Binder design against a Flavobacteriaceae NusG-like protein

The target was a NusG-like N-terminal domain-containing protein from Flavobacteriaceae.

Target sequence: MENWYVLYTKPRYEKKVTTKLTELGIAAYCPMLTTKRQWSDRKKLVSTPLISSCIFIHSNENDRANVFQVHGAVRYLFWLGLPAIVKDAEIEAMKLWLQGEIIDAKVKKLQPGDQYDVKEGLFKGKEGIVQEVTKNKLQLILVELGMKITITRGVVNS

Starting binder: QIYTITVTMKNPSFLQLLLAIAIVALILRLLGLLDDDDDDDDDDDDDDDDGDNFDLQAIVRRQFGPGARVNVTEDEDGFVHMTITVDPKYLRRQ

All structures were computer models, and the binding outcomes were predicted from them, not measured.

1. The first step was L31F/D45Y. In the binder's first helix, L31 rested against target L110, while loop residue D45 only grazed target P11. The pair scored level with the starting design and was not kept. The larger F31 also reached target L138, but Y45 remained marginal, and the added hydrophobic contact brought no evident benefit.

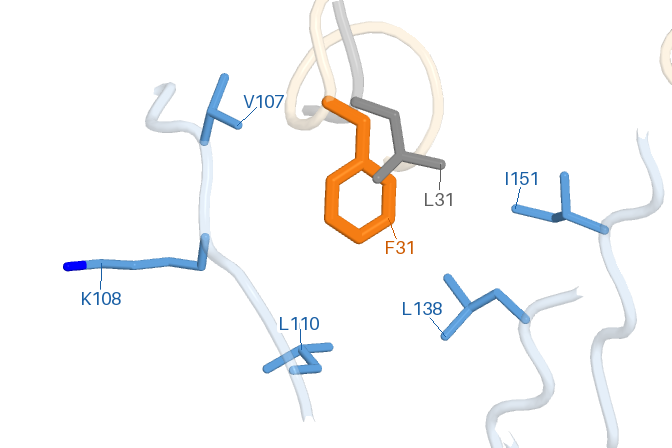
L31F near target L110 and L138, with the old side chain gray, the new one orange and target residues blue. These views use one predicted model apiece and draw its polar contacts as dashes; the text counts only contacts that most of the models share.

2. I59L/R62D changed the second helix. I59 lay against target Y8 and L77, while R62 touched target P11 and hydrogen-bonded to Y8, S53 and the T9 backbone. The replacements were predicted to impair binding. L59 traded target L77 for S53, and D62 kept the Y8 and S53 bonds but lost T9 and P11. Aspartate's shorter reach or leucine's different branching could have been responsible.

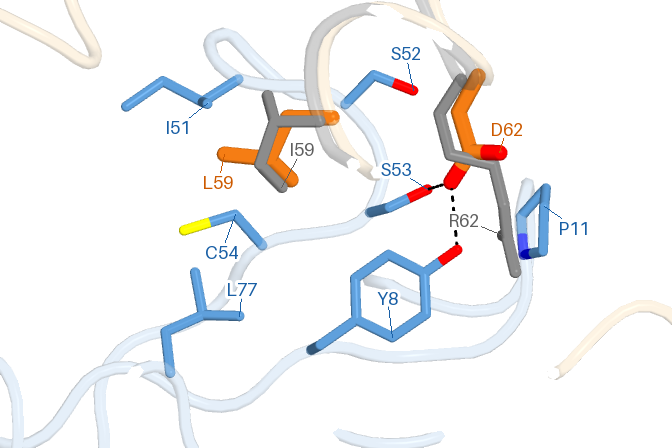
I59L/R62D with target Y8, P11, S53 and L77.

3. Q1Y/L17I replaced the N-terminal residue, beside target V155, and a first-helix leucine on target W79. This scored below the starting design. Both contacts survived and Y1 added target R153, but binder L26 and R62 lost their packing against target L33 and Y8, respectively. The local contacts did not explain the decline.

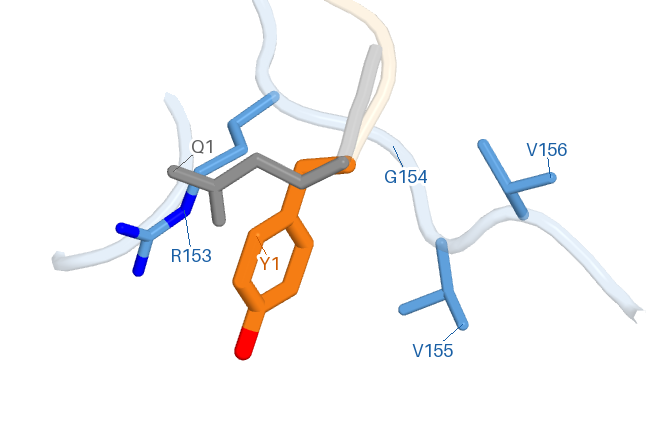
Q1Y beside target R153 through V156.

4. In I2K/A25K, first-strand I2 had a backbone hydrogen bond to target G154, and first-helix A25 had no stable partner. Predicted binding improved, making this the best design so far. K2 retained the backbone bond, K25 hydrogen-bonded to target S52, and binder D40 gained a salt bridge to target R12. Lysine plausibly reached a polar partner that alanine could not, although neither replacement was tested alone.

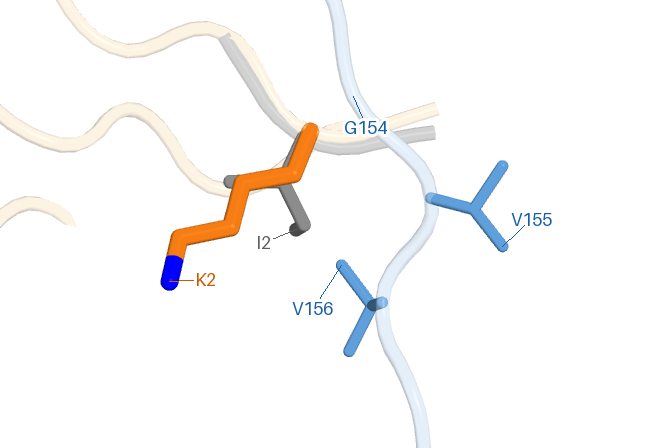
I2K alongside target G154, V155 and V156.

5. Next came T6V/L26Q. The first-strand T6 backbone paired with target T150, and first-helix L26 contacted target L33 and L122. The result was comparable to the best design so far and was not kept. V6 preserved the pairing, which needs no side-chain hydroxyl, and Q26 lay against target L33 and I103, suggesting that this site tolerated a polar residue.

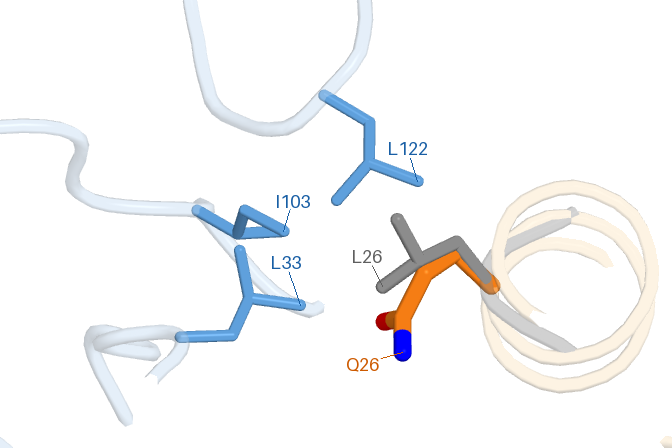
L26Q among target L33, I103 and L122.

6. L19A/D52L altered residues with only faint contacts: first-helix L19 with target L50 and M94, and loop D52 with target W79 and L80. It scored below the best design so far. Neither new residue engaged the target consistently, and binder I27 lost target L140. Alanine may have left a hydrophobic gap, or leucine may have suited the loop poorly.

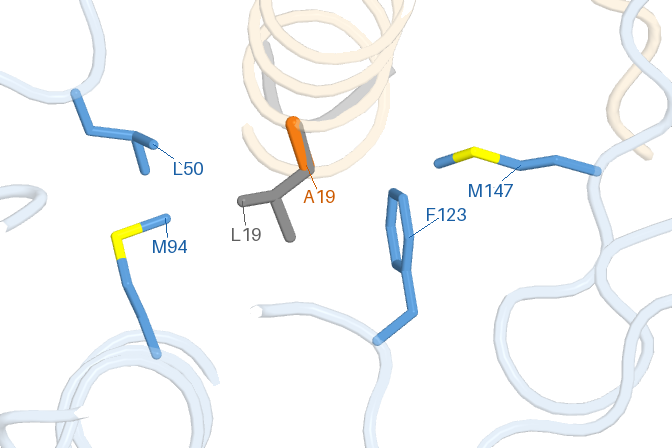
L19A with target L50, M94, F123 and M147.

7. Before Q1R/D42W, Q1 leaned on target R153 and loop D42 had no lasting contact. Predicted binding hardly changed, and neither replacement was retained. R1 stayed against target R153 despite their shared positive charge, while W42 found no partner for its large ring.

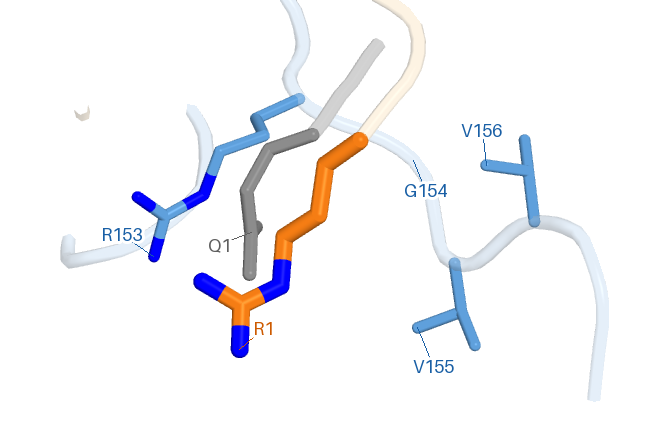
Q1R next to target R153 through V156.

8. T6D/D42L revisited the strand position paired with target T150 and the same unengaged loop position. It roughly tied with the best design so far, which stayed in place. D6 held the backbone bond and L42 remained free, consistent with neither side chain mattering much to the interface.

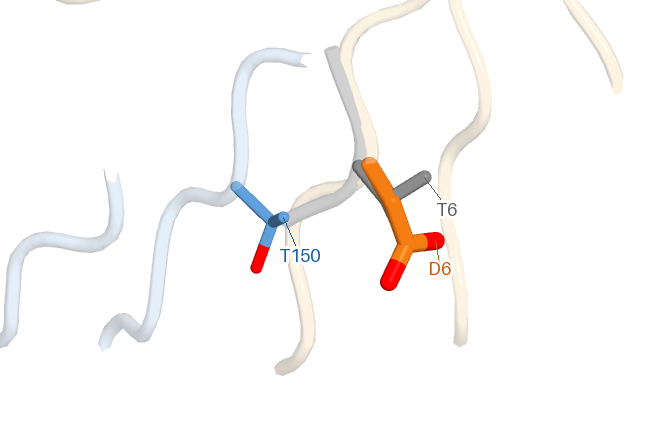
T6D opposite target T150.

9. F14T/K25A changed the first helix, where F14 nestled against target V6, W79 and A84, and K25 bonded to target S52. The pair was predicted to impair binding severely. T14 merely brushed the hydrophobic patch, and A25 lost the hydrogen bond. Since the starting design also had A25, losing the aromatic ring probably mattered greatly, though the effects were not separated.

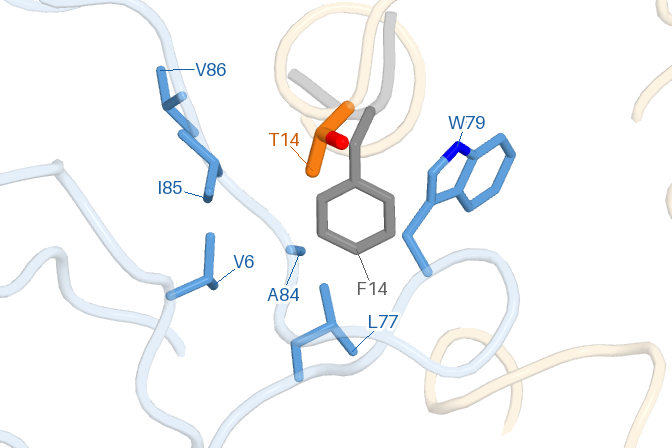
F14T with target V6, L77, W79 and A84 through V86.

10. In L26Q/D36Q, L26 touched target L33 and L122, and loop D36 formed a salt bridge with target R37. This scored about even with the best design so far and was set aside. Q26 kept both neighbors. Q36 made a backbone hydrogen bond with target R37 and touched A105, perhaps offsetting the lost charge pair.

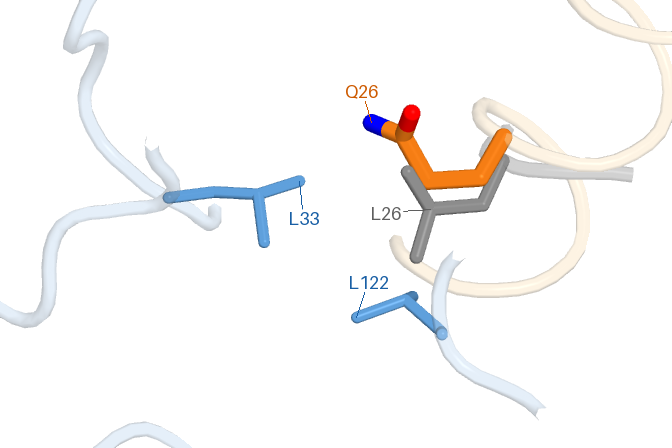
L26Q with target L33 and L122.

11. T6I/L28P involved T6, backbone-paired with target T150, and first-helix L28, which skimmed target I151. The design fell below the best so far. I6 stayed paired and P28 contacted target I151, but binder I23 lost target L142 and binder K25 lost its bond to target S52. Proline lacks the backbone NH that a helix uses, so distortion was a likely cause, especially as other replacements at position 6 had been tolerated.

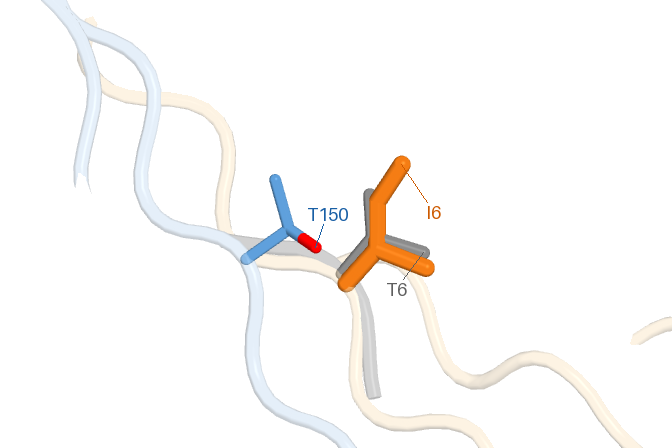
T6I across from target T150.

12. For T8V/D41E, first-strand T8 shared a backbone bond with target K148, and loop D41 lightly touched target R12. Predicted binding was essentially unchanged, so the pair was dropped. V8 kept the pairing and E41 made a backbone hydrogen bond with target R12. A salt bridge formed between binder D46 and target K10 as that between binder D40 and target R12 disappeared, possibly an even trade.

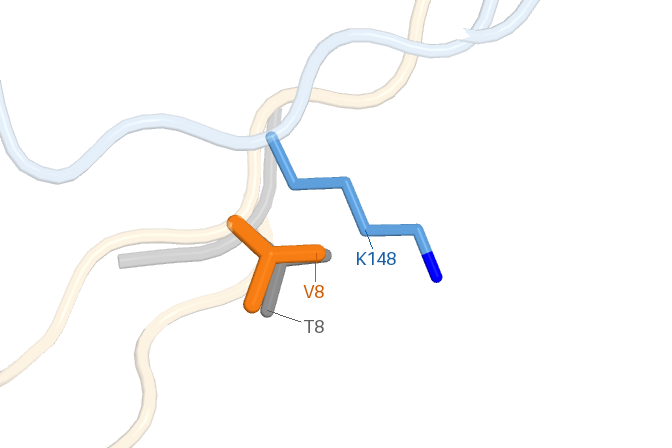
T8V beside target K148.

13. K2D/I27L reversed a charge at the position paired with target G154 and reshaped a first-helix contact with target L140. It scored much like the best design so far and was not adopted. D2 kept the backbone bond, and L27 touched target L140 and I149. Position 2 apparently did not need a positive charge.

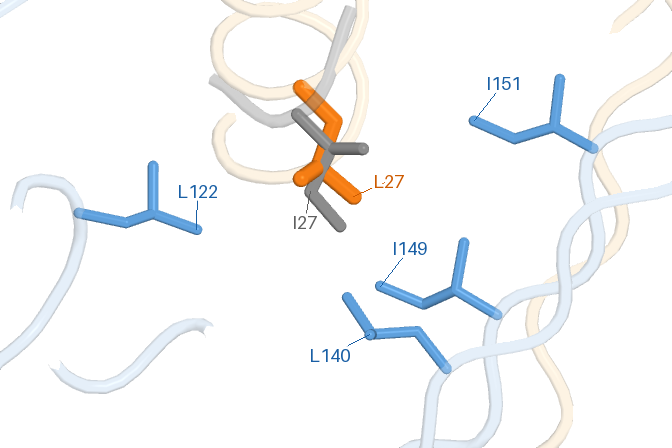
I27L among target L122, L140, I149 and I151.

14. I5E/L26Q replaced first-strand I5, which sat on target I151, and L26, against target L33 and L122. The pair was predicted to improve binding and became the best design so far. Q26 kept those contacts, while E5 lay against target I151 and R153. The strand pairing also slid by two residues: binder K2 moved from target G154 to V156, and binder T4 from target T152 to G154. Glutamate near the positive R153 may have favored this alignment, although no salt bridge appeared. The neutral results of earlier pairs containing L26Q pointed toward I5E without isolating it.

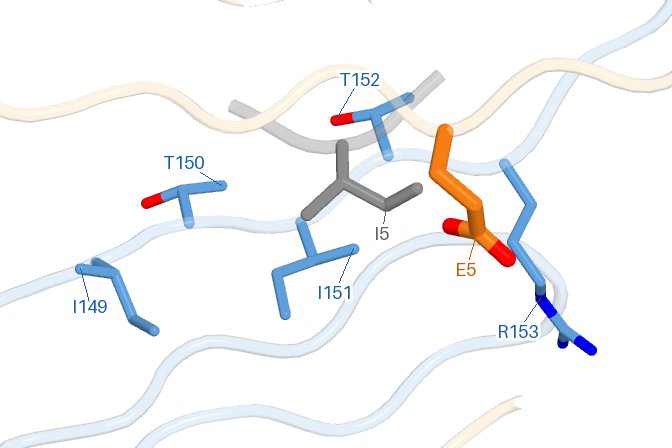
I5E along target I149 through R153.

15. A58L/Q63N changed the second helix. A58 touched target Y8, while Q63 contacted target I51 and hydrogen-bonded to the side chain and backbone of S52. There was no clear difference from the best design so far, which was retained. Both new residues preserved these contacts, although binder R62 lost packing with target S52 and its bond to S53. Extra bulk at position 58 seemed to offer little.

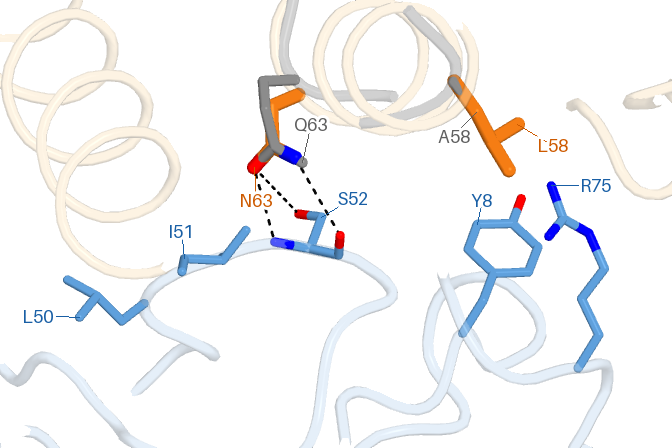
A58L/Q63N with target Y8, I51 and S52.

The best design overall came from step 14 and carried I2K/I5E/A25K/L26Q. It scored above the start, and its interface was modeled with confidence.

Final binder: QKYTETVTMKNPSFLQLLLAIAIVKQILRLLGLLDDDDDDDDDDDDDDDDGDNFDLQAIVRRQFGPGARVNVTEDEDGFVHMTITVDPKYLRRQ

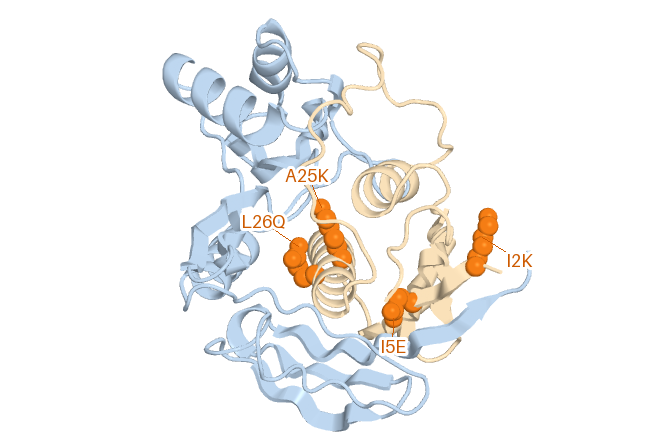
The final complex, with the target pale blue, the binder pale orange and side chains that differ from the start as orange spheres.

The predictions favored a first helix with substantial hydrophobic side chains: aromatic F14 against target V6, L77, W79 and A84, and L19 against target M94, L145 and M147. Binder L15, L18 and I23 extended this face but were never varied. Polar residues fitted farther along, with K25 reaching target S52 and glutamine tolerated at position 26. In the second helix, the favored combination was I59 on target Y8 and L77 with the long, hydrogen-bonding R62 beside target Y8, P11 and S53.

The first strand paired through its backbone and accepted varied side chains at positions 2, 6 and 8, while the best model placed glutamate at position 5 near target R153. Hydrophobic replacements in the acidic loop brought no predicted gain. Judging from paired replacements, the main changes to avoid were shortening binder F14, L19 or R62 and putting proline in the first helix, and Q1Y/L17I was also disfavored.